User: The target is a metallopeptidase from Paenibacillus, or possibly one domain of it, and the binder is a 77-residue minibinder.

Target sequence: MNKHEAIRFISQMYTDIVVNFDFDKLPNYFHNDYYQVTDGKKINIEEFKKHLTTLKATVDKIIVSPFYDALYDEELQTLTLRYTVDVTKKSGTRGLIELIAIFEIKNRKIVRCNELSHALHNVKEFKELASISSPVV

Starting binder sequence: LNVEYKSEAARERFERELRERLAQFARLKRGGGRPPSDEDLEDAAASYVGMTPDPPVGVSPEIAVRFALELAREILS

Folding the sequences together gives this model.
């Protein structure tokens, strides 16, 4: 996958999975052996599904910014992105989170993500949103 | 480069939202210390084609990216 294909693919993934919560499409984007590390917490594909379910239960709307930093190593099939996510909770509370995420791609699917999150607005209420795995808000 | 859309509403949304995302992209990039380069615009066009629900129809993803880039250059000129 070249750089623009990788960027398009990850953008499609964010739209389908994170913005639209279309979880039937998870196998289109993620290997069964997927794991991620978010702010030092490692979760596998099943725990990732639980995280997404918690987000769907808690969040009304997510808007993903343009990727204002995008770095790609084609030999390693690894995309590093810097962007923000504007989140509106079902409670009506809004927050802004900046992410730096490293996506490793194999056979046109995501095998790993390593990411750091940084709450920019409403920090107390949003500092753990990227790593929550429980529907309890 | 001329492209077709699913509807007039799809064309209006695609072009309006591209303009909005380019403005946001430019602000975010300048906040990082530099204006967008040509390579940055290519990356932004690729991302936008991946995110939009209303891409041009009847063309490959690569052609849609090329069209979005051409439109982005016009918007920022």
């Amino acid at each position: 996958m070249n750089k623009h294909e990788a960027i398009r693919f990850i953008s499609q993934m964010y739209t389908d999975i994170v913005v639209n919560f279309d979880f039937d499409k998870l196998p289109n984007y993620f290997h069964n052996d997927y794991y991620q590390v978010t702010d030092g917490k490692k979760i596998n594909i099943e725990e990732f599904k639980k995280h997404l379910t918690t987000l769907k239960a808690t969040v009304d709307k997510i808007i993903v910014s343009p990727f204002y930093d995008a770095l790609y190593d084609e030999e390693l099939q690894t995309l590093t992105l810097r962007y923000t996510v504007d989140v509106t909770k079902k409670s009506g509370t809004r927050g802004l989170i900046e992410l730096i995420a490293i996506f490793e791609i194999k056979n046109r699917k995501i095998v790993r993500c390593n990411e750091l999150s940084h709450a920019l607005h409403n920090v107390k209420e949003f500092k753990e949103l990227a790593s929550i795995s429980s529907p309890v808000v | 480069l001329n492209v077709e859309y699913k509807s007039e509403a799809a064309r209006e949304r695609f072009e309006r939202e591209l303009r909005e995302r380019l403005a946001q992209f430019a602000r975010l990039k300048r906040g990082g210390g530099r204006p967008p380069s040509d390579e940055d615009l290519e990356d932004a066009a690729a991302s936008y084609v991946g995110m939009t629900p209303d891409p041009p129809v009847g063309v490959s993803p690569e052609i849609a990216v090329r069209f979005a880039l051409e439109l982005a250059r016009e918007i920022l000129s």

Where does the binder sit?

Expert: The site combines a helical stretch of the target, from Lys3 to Thr15, with a strand and loop segment from Val64 to Ala70 and the nearby Arg82 and Thr84. Binder helix 1 lies along that segment, helix 2 spans both parts, and helix 3 sits by target Arg8. All structures and outcomes here are computed, not measured. Each design is compared with the parent sequence, meaning the best one so far.

User: What does S47L do?

Expert: This design ranks far lower. In the parent sequence, Ser47 on binder helix 2 hydrogen bonds to target Ser11 and rests against Phe67. With leucine, the binder cannot be placed reliably. Leucine's side chain cannot hydrogen bond, so this spot may need a polar group.

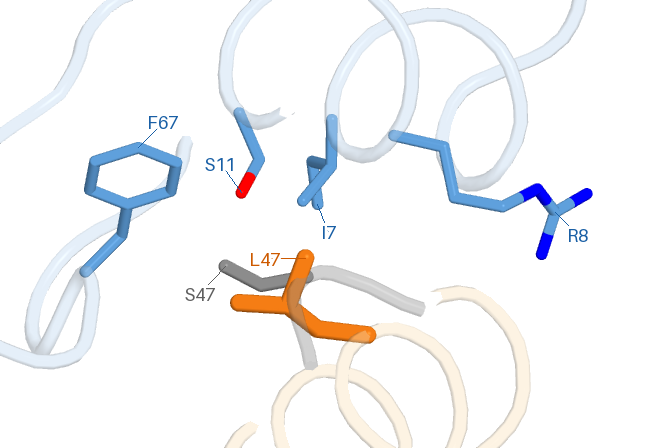
S47L near target Ile7, Arg8, Ser11 and Phe67, with the old side chain gray, the new one orange and target residues blue. Here and below, any dashes link polar atoms that lie close in one sampled model; the discussion ignores those that don't recur across predictions.

User: How about L28H with D43Q?

Expert: The pair ranks about the same and is not kept. On binder helix 1, His28 retains leucine's contact with target Tyr68 and adds a hydrogen bond to Arg82. On helix 2, Gln43 gives up aspartate's links to target Lys3, His4 and Ile7, instead touching Ala70 and hydrogen bonding to the Phe67 backbone. Gains and losses may cancel.

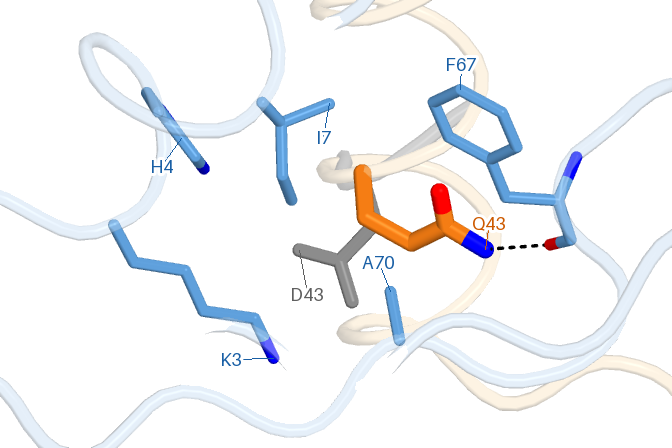
D43Q with target Lys3, His4, Ile7, Phe67 and Ala70.

User: What happens with K29E?

Expert: It ranks lower. Lys29 on binder helix 1 forms a salt bridge with target Asp69, lies against Tyr68 and hydrogen bonds to that residue's backbone. Glutamate holds no lasting contact, probably because its negative charge is unwelcome beside Asp69. New contacts elsewhere, including binder Arg30 against target Tyr68, do not make up the difference.

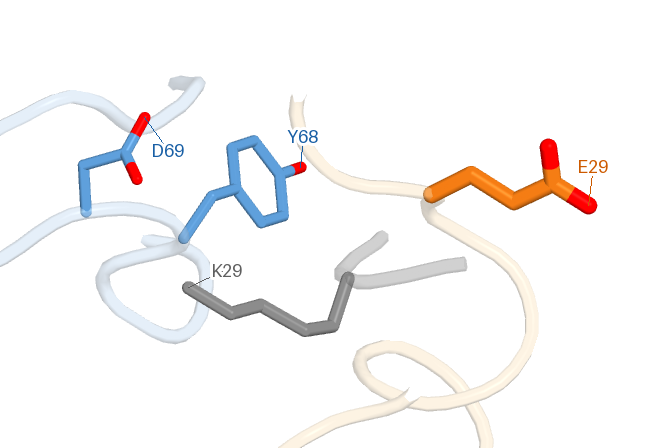
K29E beside target Tyr68 and Asp69.

User: And F25V together with D43W?

Expert: That design ranks far lower, with no dependable model of the complex. Valine has less surface than binder Phe25 to lay against target Pro66 and Tyr68, while tryptophan puts a bulky, neutral ring where binder Asp43 pairs with target Lys3. Either change, or both, could be responsible.

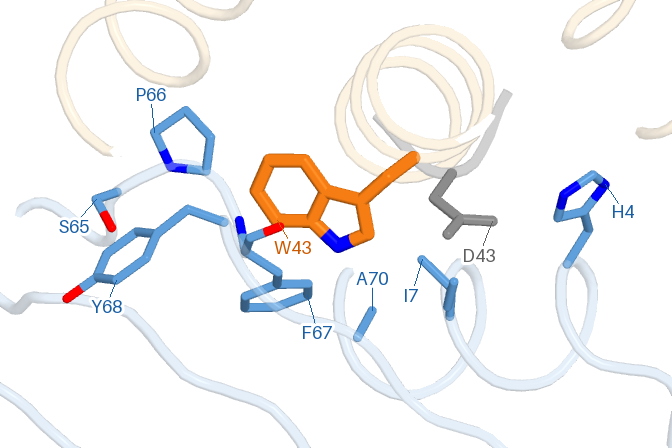
D43W laid onto the parent's pose, among target His4, Ile7, Ser65 to Tyr68 and Ala70.

User: What about F25K and G50S?

Expert: These also rank far lower, and the binder's placement is again uncertain. Lysine brings a charge to the contact with target Pro66 and Tyr68. Serine adds a side chain where Gly50, on binder helix 2, only grazes target Arg8, Ser11, Gln12 and Thr15. Both are plausible costs, but they cannot be separated here.

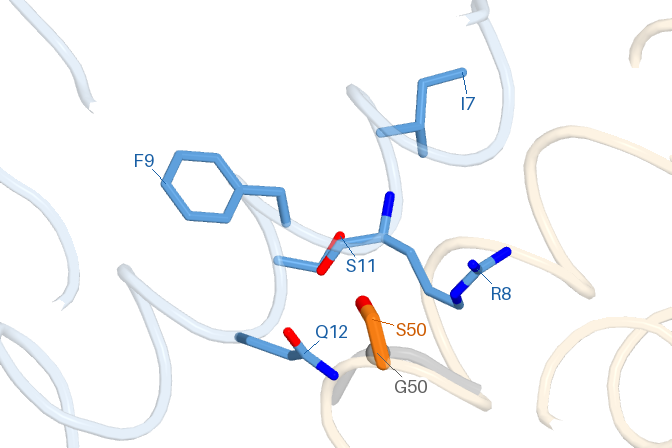
G50S laid onto the parent's pose, with target Ile7, Arg8, Phe9, Ser11 and Gln12.

User: How does G50T fare alone?

Expert: It ranks far below the parent sequence. Threonine presses against target Ser11 and Gln12, but binder Arg21 loses its hydrogen bond to the target Ser65 backbone, and binder Gln24 and Ala46 part from target Pro66 and His4, respectively. Glycine probably allows a close approach that a side chain disturbs.

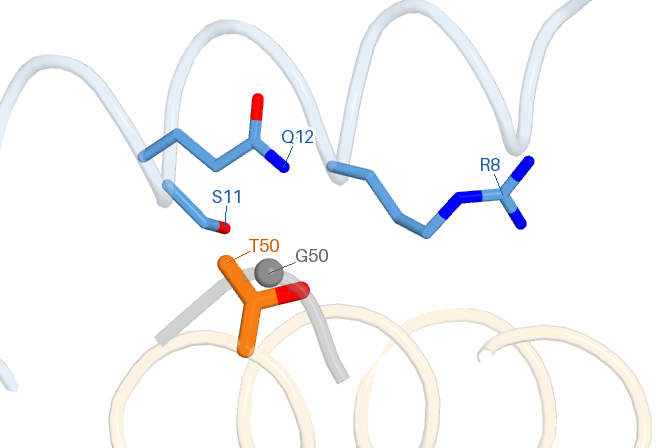
G50T facing target Arg8, Ser11 and Gln12.

User: What is the effect of F25L?

Expert: The design ranks far higher and becomes the parent sequence. Leu25 on binder helix 1 meets target Pro66 and Tyr68, just as phenylalanine does, while binder Met51 loses touch with target Phe67. The contacts alone do not explain the gain. A smaller, more flexible hydrophobic side chain may fit better against those rings.

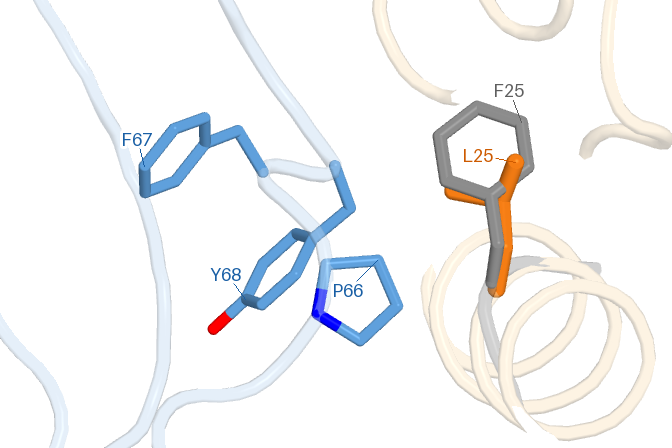
F25L with target Pro66, Phe67 and Tyr68.

User: What do G32Q and S47Q do together?

Expert: They rank higher, and both join Leu25 in the parent sequence. Where glycine makes no stable contact, Gln32 on binder helix 1 hydrogen bonds to target Asp69. Binder Gln47 now holds target Ser11 through a backbone hydrogen bond, bonds to the backbone of Ser65 and Phe67, and lies against Pro66 and Phe67. Glutamine's reach and polar tip seem to suit this loop, though neither change can be credited alone.

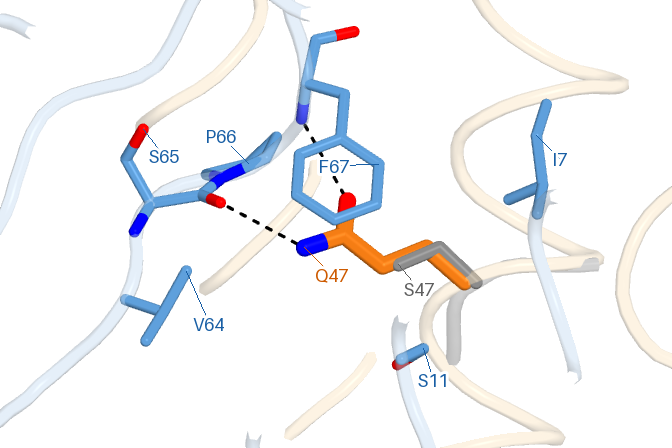
S47Q among target Ile7, Ser11 and Val64 to Phe67.

User: How do R21Q and Q24L compare?

Expert: They rank about level, so the parent sequence stays. On binder helix 1, Gln21 still touches target Pro66 but lacks arginine's hydrogen bonds to the Val64 and Ser65 backbone. Binder Leu24 covers target Ser65 and Pro66 as glutamine does. The contacts do not show why the lost bonds carry no evident cost.

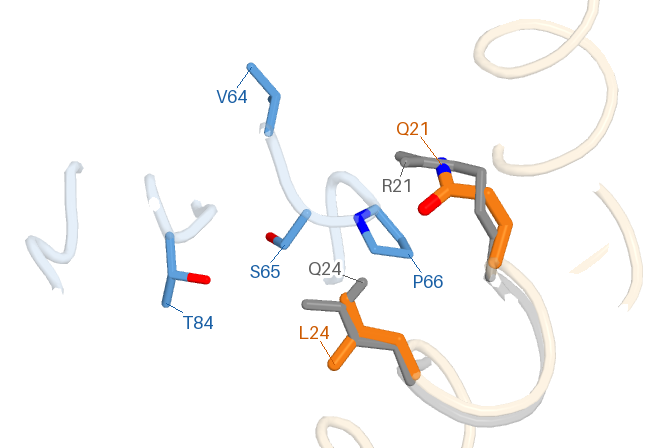
R21Q and Q24L near target Val64, Ser65, Pro66 and Thr84.

User: And Q24T with L25Y?

Expert: This combination ranks lower. Both new side chains touch target Pro66, but binder Thr24 no longer reaches target Ser65, and binder Tyr25 lacks leucine's contact with target Tyr68. That fits a preference for leucine over an aromatic ring at position 25, although threonine may share the blame.

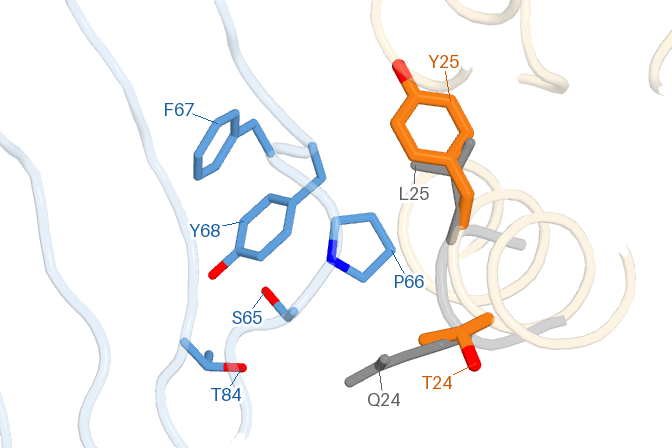
L25Y and Q24T with target Ser65 to Tyr68 and Thr84.

User: What about Q24L with D43N?

Expert: The ranking is essentially unchanged. Binder Leu24 again meets target Ser65 and Pro66. Binder Asn43 stays against target Ile7 and Ala70 but, being neutral, loses the salt bridge to Lys3. That charge pair appears dispensable here.

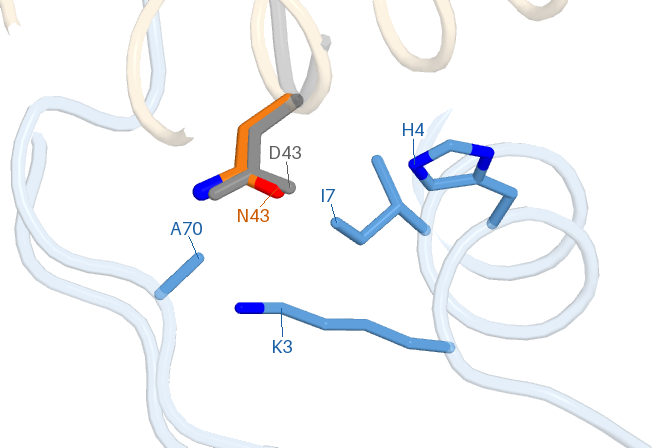
D43N beside target Lys3, His4, Ile7 and Ala70.

User: And Q24L by itself?

Expert: It too ranks about the same. Leucine and glutamine both rest on target Ser65 and Pro66, suggesting that this contact does not need an amide. Elsewhere, binder Asp43 slips away from target Ala70. Neither this design nor the previous one is carried forward.

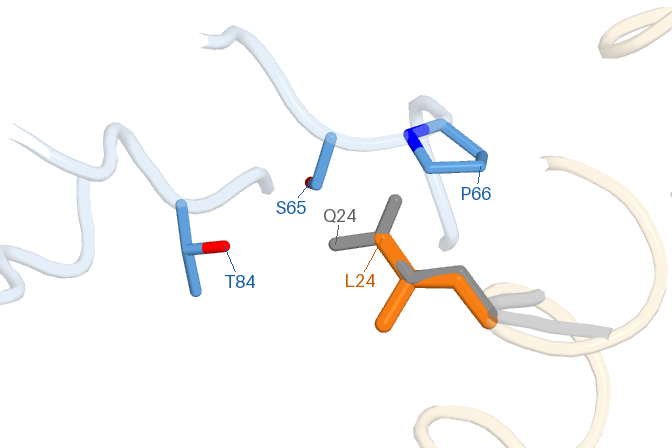
Q24L with target Ser65, Pro66 and Thr84.

User: What does G50W do?

Expert: The design ranks far lower. Tryptophan leans on target Arg8, and binder Met51 gains contact with target Ser11 and Val64. However, binder Ala46 leaves target Ile7, binder Gln47 loses its bond to target Ser11, and binder Pro61 leaves target Arg8. As with threonine, added bulk seems to unseat other parts of the interface.

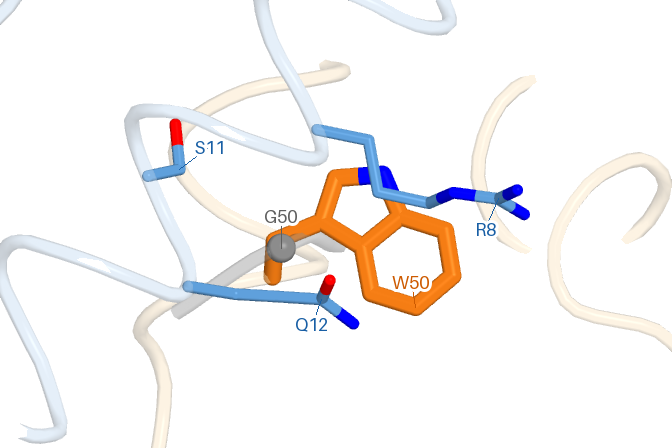
G50W facing target Arg8, Ser11 and Gln12.

User: How does Q24N turn out?

Expert: It ranks on a par with the parent sequence and is not adopted. The shorter asparagine keeps glutamine's contact with target Pro66 but loses Ser65, which suggests that touching Ser65 from this position matters little.

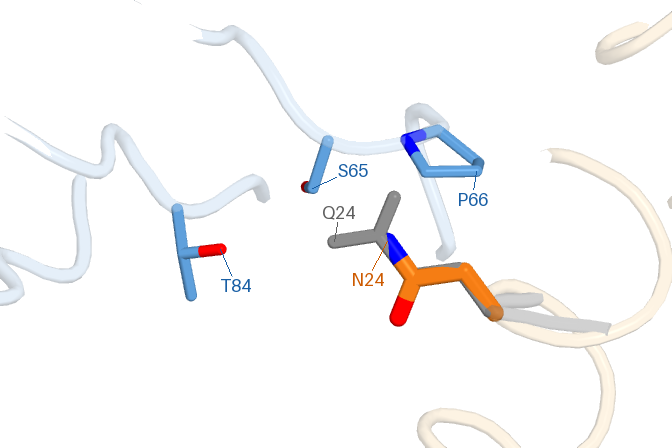
Q24N near target Ser65, Pro66 and Thr84.

User: What about Q24Y with G50H?

Expert: Together they rank far lower. Binder Tyr24 keeps target Ser65 and Pro66, reaches Tyr68 and hydrogen bonds to Thr84, while binder His50 settles against target Arg8. Yet binder Ala46 loses target His4 and Ile7, and binder Lys29 no longer lies against target Tyr68. The other replacements of Gly50 make histidine the likelier cause, though this design does not isolate it.

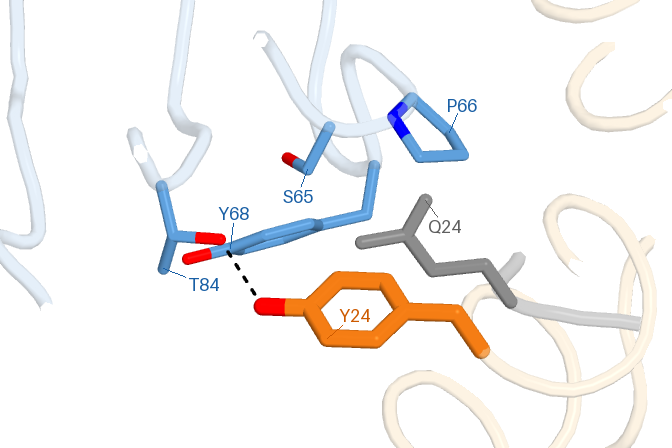
Q24Y with target Ser65, Pro66, Tyr68 and Thr84.

User: How do L28W and V65Q fare?

Expert: They leave the ranking about where it is and are not kept. Binder Trp28 extends leucine's contact with target Tyr68 to Arg82. On binder helix 3, Gln65 hydrogen bonds to target Arg8, which valine simply touches, and reaches His4. Losses elsewhere may offset these gains, including the bond from binder Gln32 to target Asp69.

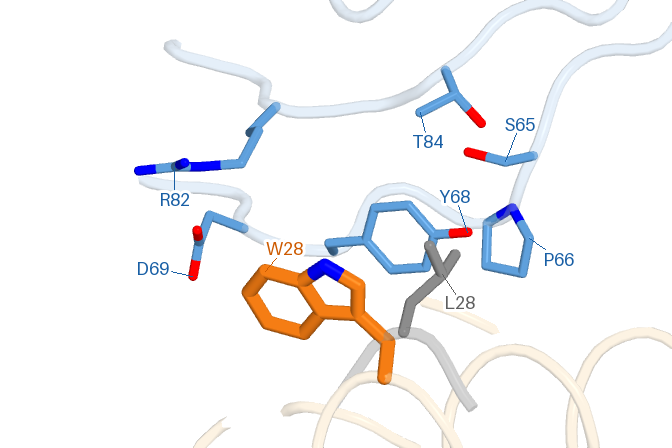
L28W among target Ser65, Pro66, Tyr68, Asp69, Arg82 and Thr84.

User: And D43N with P61A?

Expert: There is no clear difference in rank, so the parent sequence stands. Binder Asn43 again keeps target Ile7 and Ala70 without the Lys3 salt bridge. On binder helix 3, Ala61 touches target Arg8 as proline does, so a small nonpolar side chain seems sufficient.

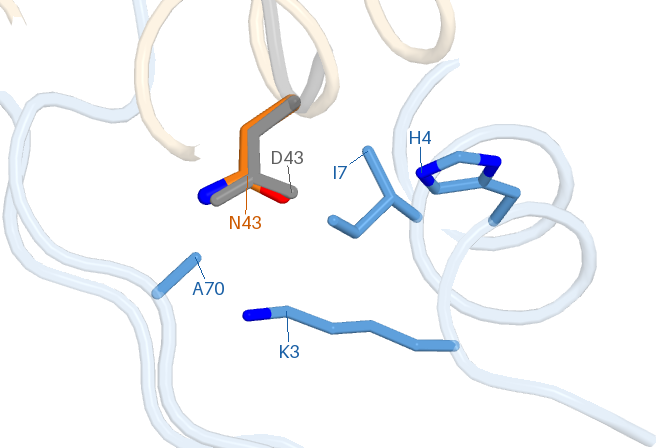
D43N with target Lys3, His4, Ile7 and Ala70.

User: What happens with R21W?

Expert: It ranks lower. Tryptophan lies against target Ser65 and Pro66 but loses arginine's hydrogen bonds to the Val64 and Ser65 backbone. The design containing R21Q loses those too and holds its rank, so the bulky ring may be the greater problem.

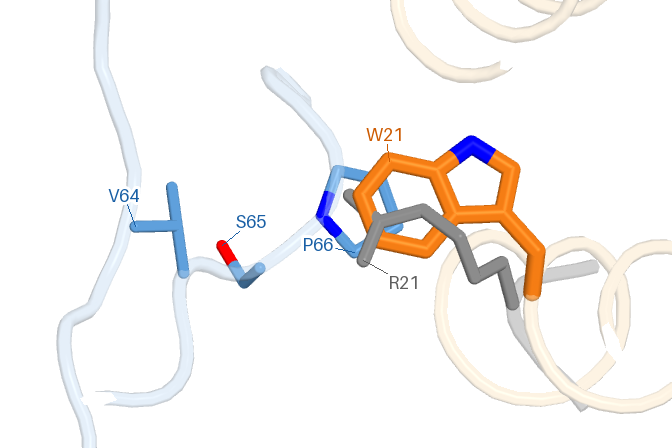
R21W beside target Val64, Ser65 and Pro66.

User: Which design is best overall?

Expert: The one carrying F25L, G32Q and S47Q. It ranks far higher than the start, and its interface is predicted with confidence, though whether it really binds is unknown.

Its sequence is: LNVEYKSEAARERFERELRERLAQLARLKRGQGRPPSDEDLEDAAAQYVGMTPDPPVGVSPEIAVRFALELAREILS

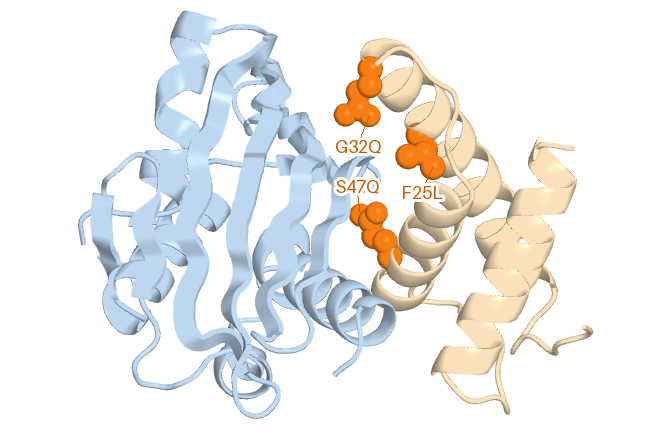
The whole final complex, with the target pale blue, the binder pale orange and side chains that differ from the start as orange spheres.

User: What does this target want from a binder?

Expert: Along binder helix 1, the predictions favor leucine at 25 against target Pro66 and Tyr68, and a positive side chain, Lys29, beside target Asp69. They also favor glutamines at binder positions 32 and 47, assessed only as a pair, which offer hydrogen bonds to target Asp69 and the loop backbone. Facing the target helix, they favor glycine at binder position 50.

Binder positions 24, 28, 43, 61 and 65 accept some substitutions without gain, so extra contacts do not guarantee stronger predicted binding. The changes to avoid, by these predictions, are a side chain at 50, leucine at 47, a negative charge at 29 and tryptophan at 21. Valine, lysine and tyrosine at 25 are also suspect, though each appears only alongside another change.